# Nanobody substitutions against a HicB family antitoxin

The target is a type II toxin-antitoxin system HicB family antitoxin from Nitrososphaerota.

Target sequence: MQPSTVSKKTYQVILDKDENGMIFARCDELHANAEGKTEAEAKNNIKEAIELMVDHLNKDKSFSLKFVHKY

Starting nanobody, numbered sequentially along the chain: EVQLVESGGGVVQPGGSLRLSCAASGFTLSDILMYWYRQAAGIERELIARISSSGSTGYVDSVKGRFTISRDNSENTMYLQMNSLRAEDTGLYYCAKWNEDDDFVFNRIWGQGTLVTVSS

The two are predicted to dock like this:
Amino acid sequence: MQPSTVSKKTYQVILDKDENGMIFARCDELHANAEGKTEAEAKNNIKEAIELMVDHLNKDKSFSLKFVHKY
Amino acid sequence: EVQLVESGGGVVQPGGSLRLSCAASGFTLSDILMYWYRQAAGIERELIARISSSGSTGYVDSVKGRFTISRDNSENTMYLQMNSLRAEDTGLYYCAKWNEDDDFVFNRIWGQGTLVTVSS
Repeated sequence: MQPSTVSKKTYQVILDKDENGMIFARCDELHANAEGKTEAEAKNNIKEAIELMVDHLNKDKSFSLKFVHKY
Repeated sequence: EVQLVESGGGVVQPGGSLRLSCAASGFTLSDILMYWYRQAAGIERELIARISSSGSTGYVDSVKGRFTISRDNSENTMYLQMNSLRAEDTGLYYCAKWNEDDDFVFNRIWGQGTLVTVSS
């Protein structure tokens, strides 16, 4: 099983917005959550949360994020 | 061309102090998550301190109260102030960051390390 054992180190991040305009970001695979008043702030906060989780798990030498907007 | 270069290591007596520097080039270290790790002989590299994008800090229990991470954005340099040094603090000290490349691809970047030896 040659190509299917290559780990895909892409984490999906869901971006959502509430009725007050607060942006929420979550990565369900890593159980990471963050928020921000802007999309840029929320993205920066979730990047930091994911970096910390990957360091805690000591698993990935590299990874990528895929943002999925629900708004 | 992103690089981290540690300096400030040396030989010191127990109870002594050292200040390590991590000079960054190829990027601006302000407002990003930065780390200090260390590696003692015969063990895996361990995280010891971090400073978040907002400037908040975190430490492992073995160094809490003795080590202080900080950064000077005008010098593009991160520091680790190490006080009350003990023999078990001996090791090679590295700074690290995640480097974001091409549309949210992240790779870990390390410096080459600076050696701290605590002995009488």

All structures and outcomes here are computed predictions, not experimental measurements.

## Round 1

The Ser52→Gln, Phe104→Gln, Phe106→Arg and Asn107→Leu variant is one to drop: it is predicted to bind far worse than the starting design, which remains the running best.

In the binder's CDR3 loop, Phe104 and Phe106 make backbone hydrogen bonds to target strand residues Leu65 and Phe63, respectively, and both rest against Leu65. Binder Ser52 and Asn107 only graze the target. The variant has no reliable modelled pose. Losing two aromatic rings may spoil nonpolar packing, but the four substitutions cannot be judged separately.

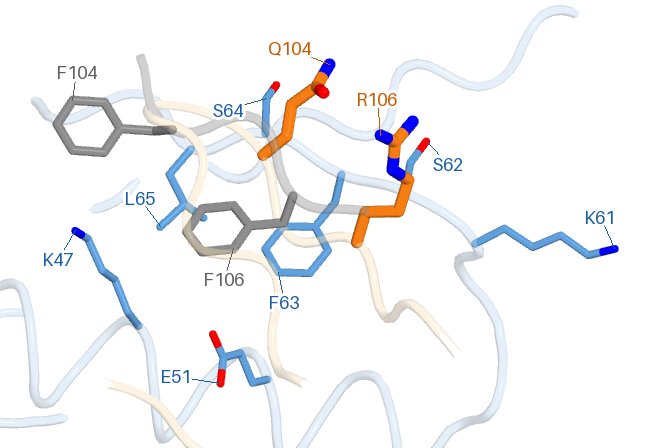
Phe106→Arg and Phe104→Gln on the earlier pose near target Lys47, Phe63 and Leu65, with old side chains gray, new ones orange and target residues blue. Each close-up shows one of several predicted models, with close polar atoms joined by dashes; the discussion ignores those that don't recur across predictions.

## Round 2

The Arg108→Gln variant looks, in prediction, like a far worse binder than the running best.

Arg108 in CDR3 forms a salt bridge with Asp55 on the target's helix. Glutamine can hydrogen-bond but has no charge, and no dependable complex emerges. Because this substitution comes alone, it is good evidence that the position needs a positive side chain.

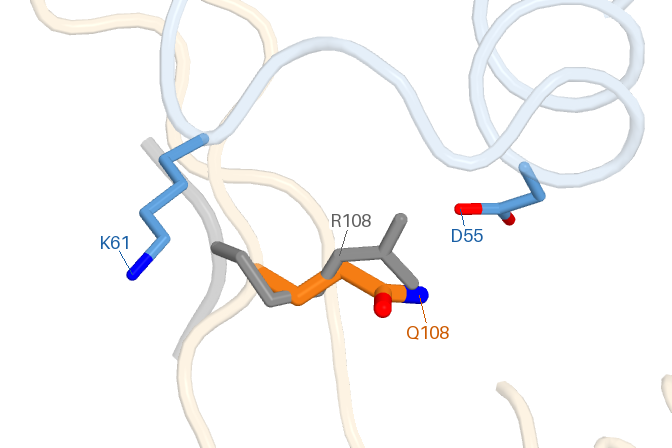
Arg108→Gln on the earlier pose, beside target Asp55 and Lys61.

## Round 3

With Leu33→Lys included, the binder is expected to underperform the running best by a wide margin.

Leu33 in CDR1 lies against target helix residues Glu48, Glu51 and Leu52. Lysine might seem a natural partner for the glutamates, yet the variant cannot be placed with confidence. Perhaps burying its charge costs more than any salt bridge repays.

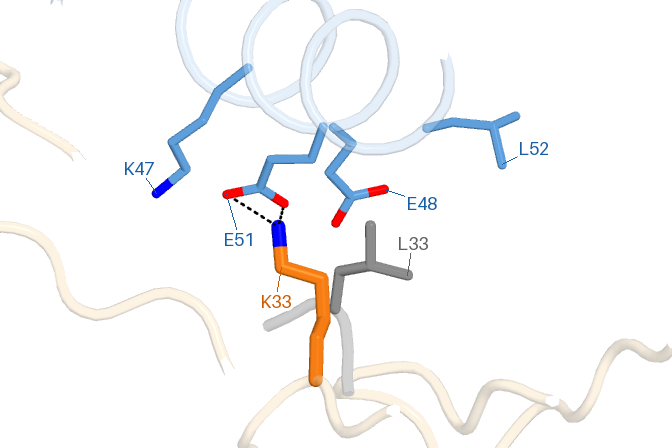
Leu33→Lys among target Lys47, Glu48, Glu51 and Leu52.

## Round 4

In the modelled complex, Ser53→Phe, Phe104→Tyr, Asn107→Asp and Arg108→Tyr together reduce affinity sharply relative to the running best.

Ser53 in CDR2 hydrogen-bonds to target Glu48 through both backbone and side chain, and phenylalanine lacks the necessary hydroxyl. The binder also loses its charge opposite target Asp55, which Round 2 suggests could be damaging enough alone. The new contacts are too uncertain to interpret.

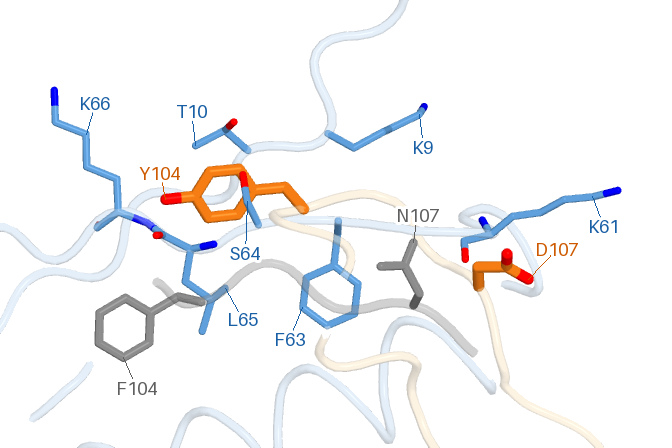
Phe104→Tyr and Asn107→Asp on the earlier pose, near target Lys61, Phe63 and Leu65.

## Round 5

If Leu33→Val, Arg50→Phe, Phe104→Tyr and Arg108→Asn are tested together, they are predicted to come out far behind the running best.

Binder Leu33 and Arg50, the latter in CDR2, both lean on target Leu52, so that patch is reshaped just as the salt bridge to target Asp55 is removed. No trustworthy pose results. The missing charge is again a likely contributor.

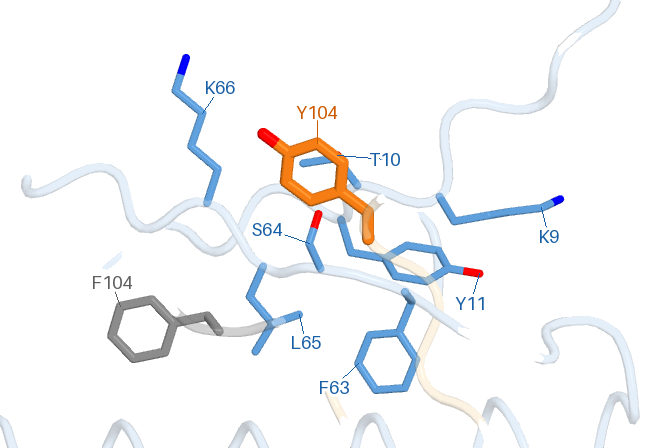
Phe104→Tyr on the earlier pose, near target Lys9 to Tyr11 and Phe63 to Lys66.

## Round 6

Versus the running best, the Phe104→Gly variant is predicted to be the stronger binder, and it is carried forward.

Binder Phe104 has a backbone hydrogen bond to target Leu65 and packs against Leu65 and Phe67, whereas glycine merely brushes target Phe63 and Ser64. These contacts do not explain the gain. One possibility is that glycine's backbone freedom lets CDR3 settle with less strain.

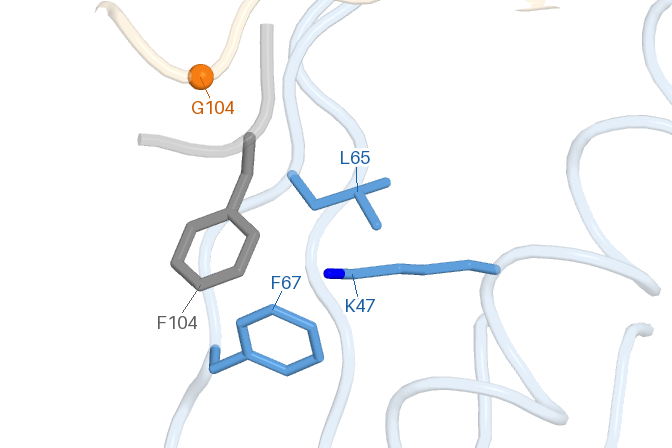
Phe104→Gly with target Lys47, Leu65 and Phe67.

## Round 7

The Asn107→Tyr variant is set aside, as it is computed to bind worse than the running best.

At this CDR3 position, both asparagine and tyrosine make only glancing contact with target Lys61 and Ser62. The larger ring finds no new partner, and the contacts offer no clear reason for the decline.

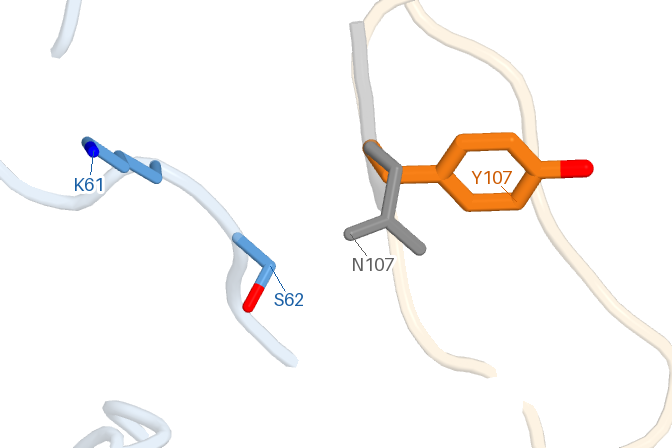
Asn107→Tyr beside target Lys61 and Ser62.

## Round 8

The Leu33→Tyr variant looks like a worse binder than the running best when modelled.

Where the binder's leucine reaches target Glu48, Glu51 and Leu52, tyrosine packs only against Glu48. Its rigid ring probably fits this stretch of helix less well. A bigger side chain does not necessarily touch more of the target.

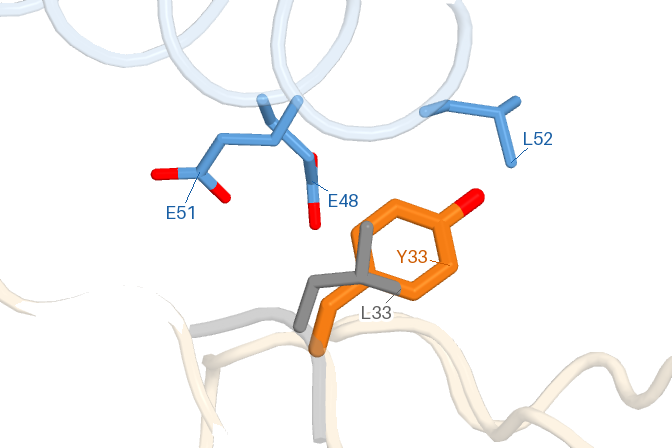
Leu33→Tyr facing target Glu48, Glu51 and Leu52.

## Round 9

As long as it carries Leu33→Met, Tyr35→Phe, Phe106→Leu and Arg108→Ser, the binder is expected to fall far short of the running best.

Target Asp55 loses two partners here: the hydroxyl of Tyr35 in CDR1 and the charge of binder Arg108. Leucine also replaces the ring that sits against target Lys47, Phe63 and Leu65. Any of these losses could matter, and there is no credible pose to examine.

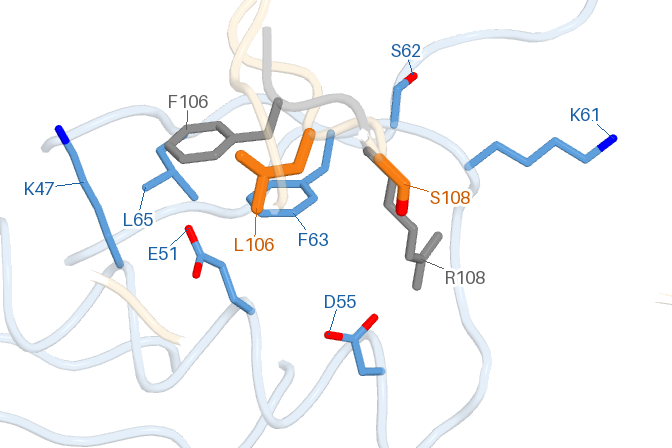
Phe106→Leu and Arg108→Ser on the earlier pose, near target Lys47, Asp55, Phe63 and Leu65.

## Round 10

For the binder in complex with the target, Leu33→Val, Tyr35→Ala, Phe106→Pro and Arg108→Asn bring a large predicted loss of affinity against the running best.

Proline has no backbone NH to donate, so it may disrupt the pairing of binder residue 106 with target Phe63. The same two partners of target Asp55 disappear again. With no settled pose, these remain inferences from the old contacts.

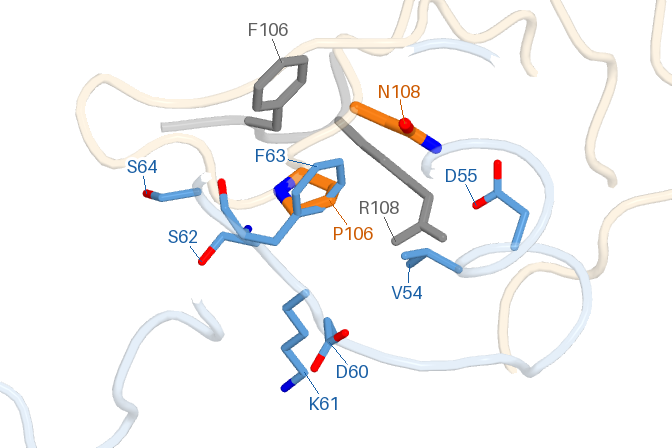
Phe106→Pro and Arg108→Asn on the earlier pose, near target Val54, Asp55 and Phe63.

## Round 11

If Tyr35→Arg, Arg50→Ser, Glu100→Arg and Arg108→Tyr are tested, the expectation is that they finish far behind the running best.

Glu100 in CDR3 forms a salt bridge with target Lys47, which arginine could turn into repulsion. The binder's positive charge near target Asp55 moves from position 108 to 35, and this does not rescue the combination. How the variant would sit is unresolved.

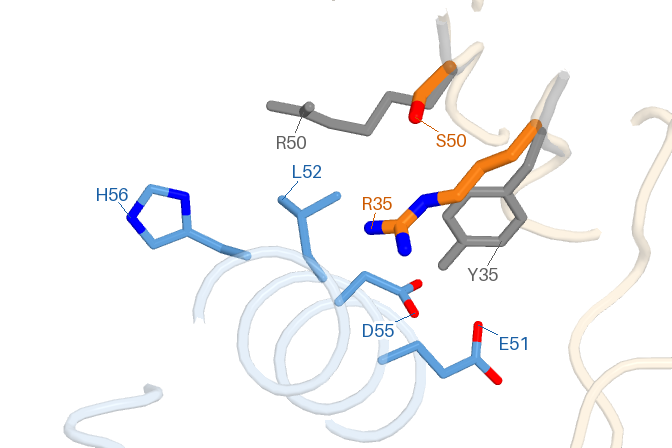
Tyr35→Arg and Arg50→Ser on the earlier pose, near target Glu51, Leu52, Asp55 and His56.

## Round 12

Versus the running best, the Trp98→Phe variant is predicted to be about as good a binder. It is not carried forward.

Trp98 in CDR3 packs against target Glu51, Val54, Asp55, Lys61 and Phe63 and hydrogen-bonds to Asp55. Phenylalanine keeps only the Glu51 and Phe63 contacts. The binder also loses its Glu100 salt bridge and the packing of Tyr35 against target Asp55. New hydrogen bonds may compensate: binder Ser53 and the Asp31 backbone reach target Asn44, and binder Tyr35 reaches target Glu51.

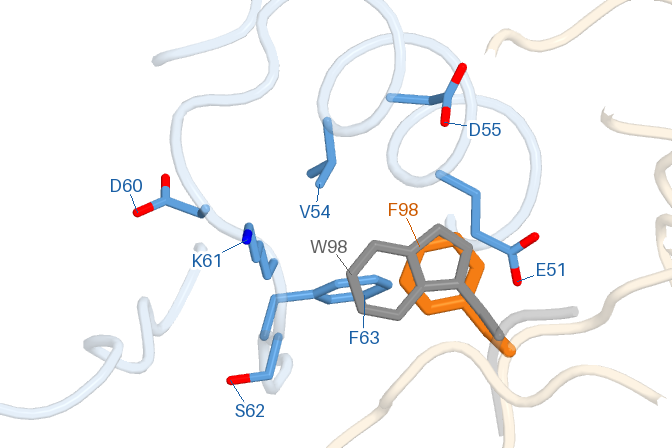
Trp98→Phe among target Glu51, Val54, Asp55, Lys61 and Phe63.

## Round 13

The Leu33→Gln variant is a keeper: it is predicted to bind better and becomes the running best.

Glutamine still packs against target Glu48 and adds hydrogen bonds to that residue's backbone and to target Glu51. A flexible, neutral amide seems to suit this polar surface better than lysine's charge or tyrosine's bulk.

Nearby, binder Tyr35 and Ser53 gain hydrogen bonds to target Glu51 and Asn44, respectively, and framework Tyr37 takes over from Tyr35 in packing against target Asp55. The binder's Glu100 salt bridge is lost, which suggests it is dispensable.

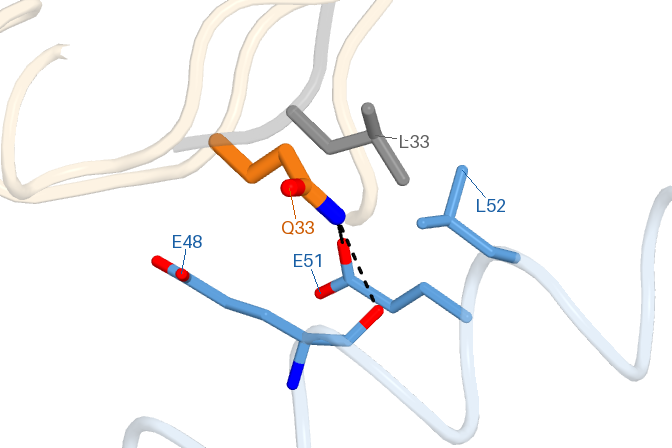
Leu33→Gln against target Glu48, Glu51 and Leu52.

## Round 14

The Ile32→Tyr, Tyr35→Met, Asn107→Tyr and Arg108→Lys variant looks, by computation, like a better binder than the running best. All four substitutions are carried forward.

Binder Lys108 preserves the salt bridge to target Asp55, consistent with charge being what counts there. Met35 gives up tyrosine's contacts with target Glu51 and Leu52, while binder Tyr32 and Tyr107 only skim the surface. The contacts leave the gain unexplained, and no single substitution can take credit. Notice that Asn107→Tyr is unfavorable alone in Round 7, so it may be helping in this new setting or simply riding along.

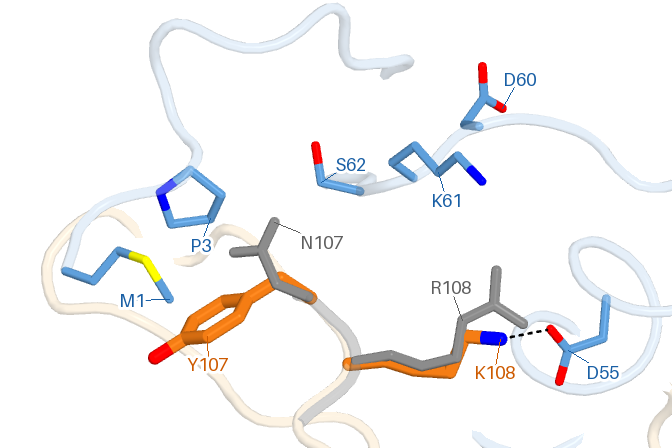
Arg108→Lys and Asn107→Tyr near target Met1, Asp55, Lys61 and Ser62.

## Round 15

With Gln33→Asp, Ser53→Gln, Asp101→Asn and Tyr107→Lys included, the binder is predicted to underperform the running best severely.

Binder Gln33 and Ser53 together supply hydrogen bonds to target Asn44, Glu48 and Glu51. In the variant the pose shifts, none of the four new residues holds a lasting contact, and binder Tyr37 lets go of target Asp55. Aspartate may be repelled by the glutamates, and glutamine may be too long to replace serine, though neither effect is isolated.

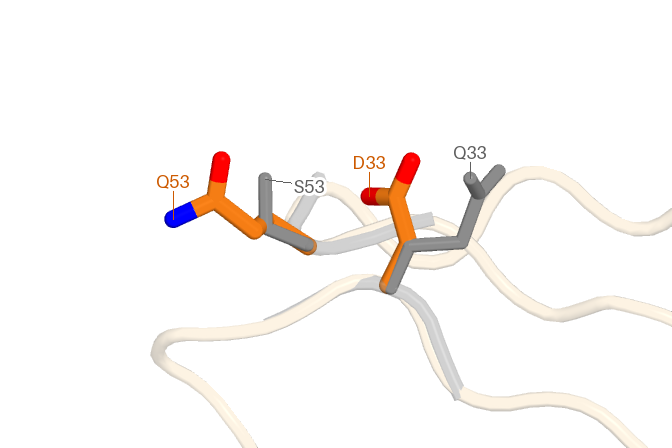
Gln33→Asp and Ser53→Gln, with the old binder laid onto the new pose and no target residue near enough to draw.

## Round 16

In the modelled complex, Tyr32→Trp is roughly affinity-neutral, so the running best stays.

Tyr32 in CDR1 lightly touches target Glu48, and tryptophan adds only a faint contact with target Lys47. The backbone of binder Gln33 loses its hydrogen bond to target Glu48, at little apparent cost. Position 32 seems too peripheral for a larger ring to help.

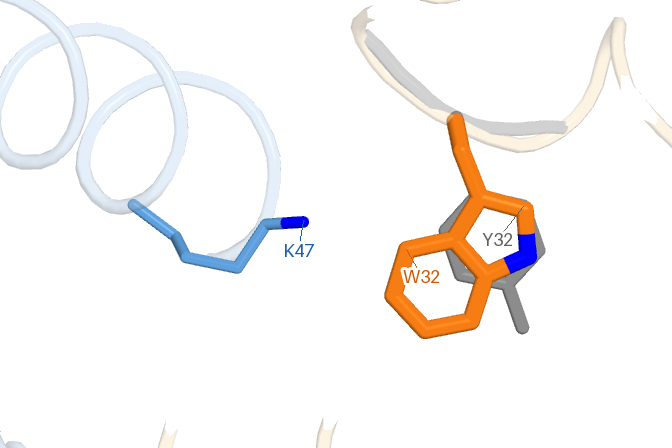
Tyr32→Trp beside target Lys47.

## What the target wants from a binder

The best design overall comes from Round 14 and is predicted to bind far better than the start, with a confidently modelled interface. It carries Ile32→Tyr, Leu33→Gln, Tyr35→Met, Phe104→Gly, Asn107→Tyr and Arg108→Lys.

Final sequence: EVQLVESGGGVVQPGGSLRLSCAASGFTLSDYQMMWYRQAAGIERELIARISSSGSTGYVDSVKGRFTISRDNSENTMYLQMNSLRAEDTGLYYCAKWNEDDDGVFYKIWGQGTLVTVSS

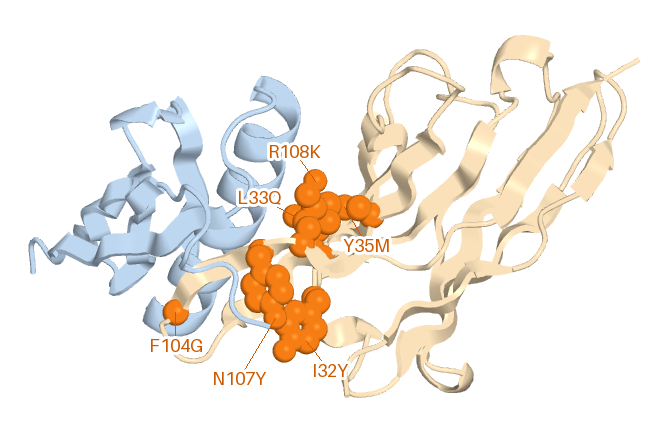
The final complex, with the target pale blue, the binder pale orange and side chains that differ from the start as orange spheres.

Along the target's acidic helix, the predictions favor well-placed polar partners: a neutral amide at binder position 33 for target Glu48 and Glu51, a small hydroxyl at 53 for target Asn44 and Glu48, and lysine or arginine at 108 for target Asp55. Framework Tyr37 also hydrogen-bonds to that aspartate, and binder Arg50 covers target Leu52.

Between the target's helix and strand, the favored designs keep aromatic rings. Tryptophan or phenylalanine serves at binder position 98, and binder Phe106 combines packing with backbone pairing to target Phe63. Next to it, binder Val105 rests on target Lys8, and glycine is preferred to phenylalanine at binder position 104.

The predictions argue against removing the binder's positive charge at 108 or placing lysine or tyrosine at 33. Aspartate at 33 and replacements of Ser53 or Phe106 also look risky, although that evidence comes only from combined substitutions.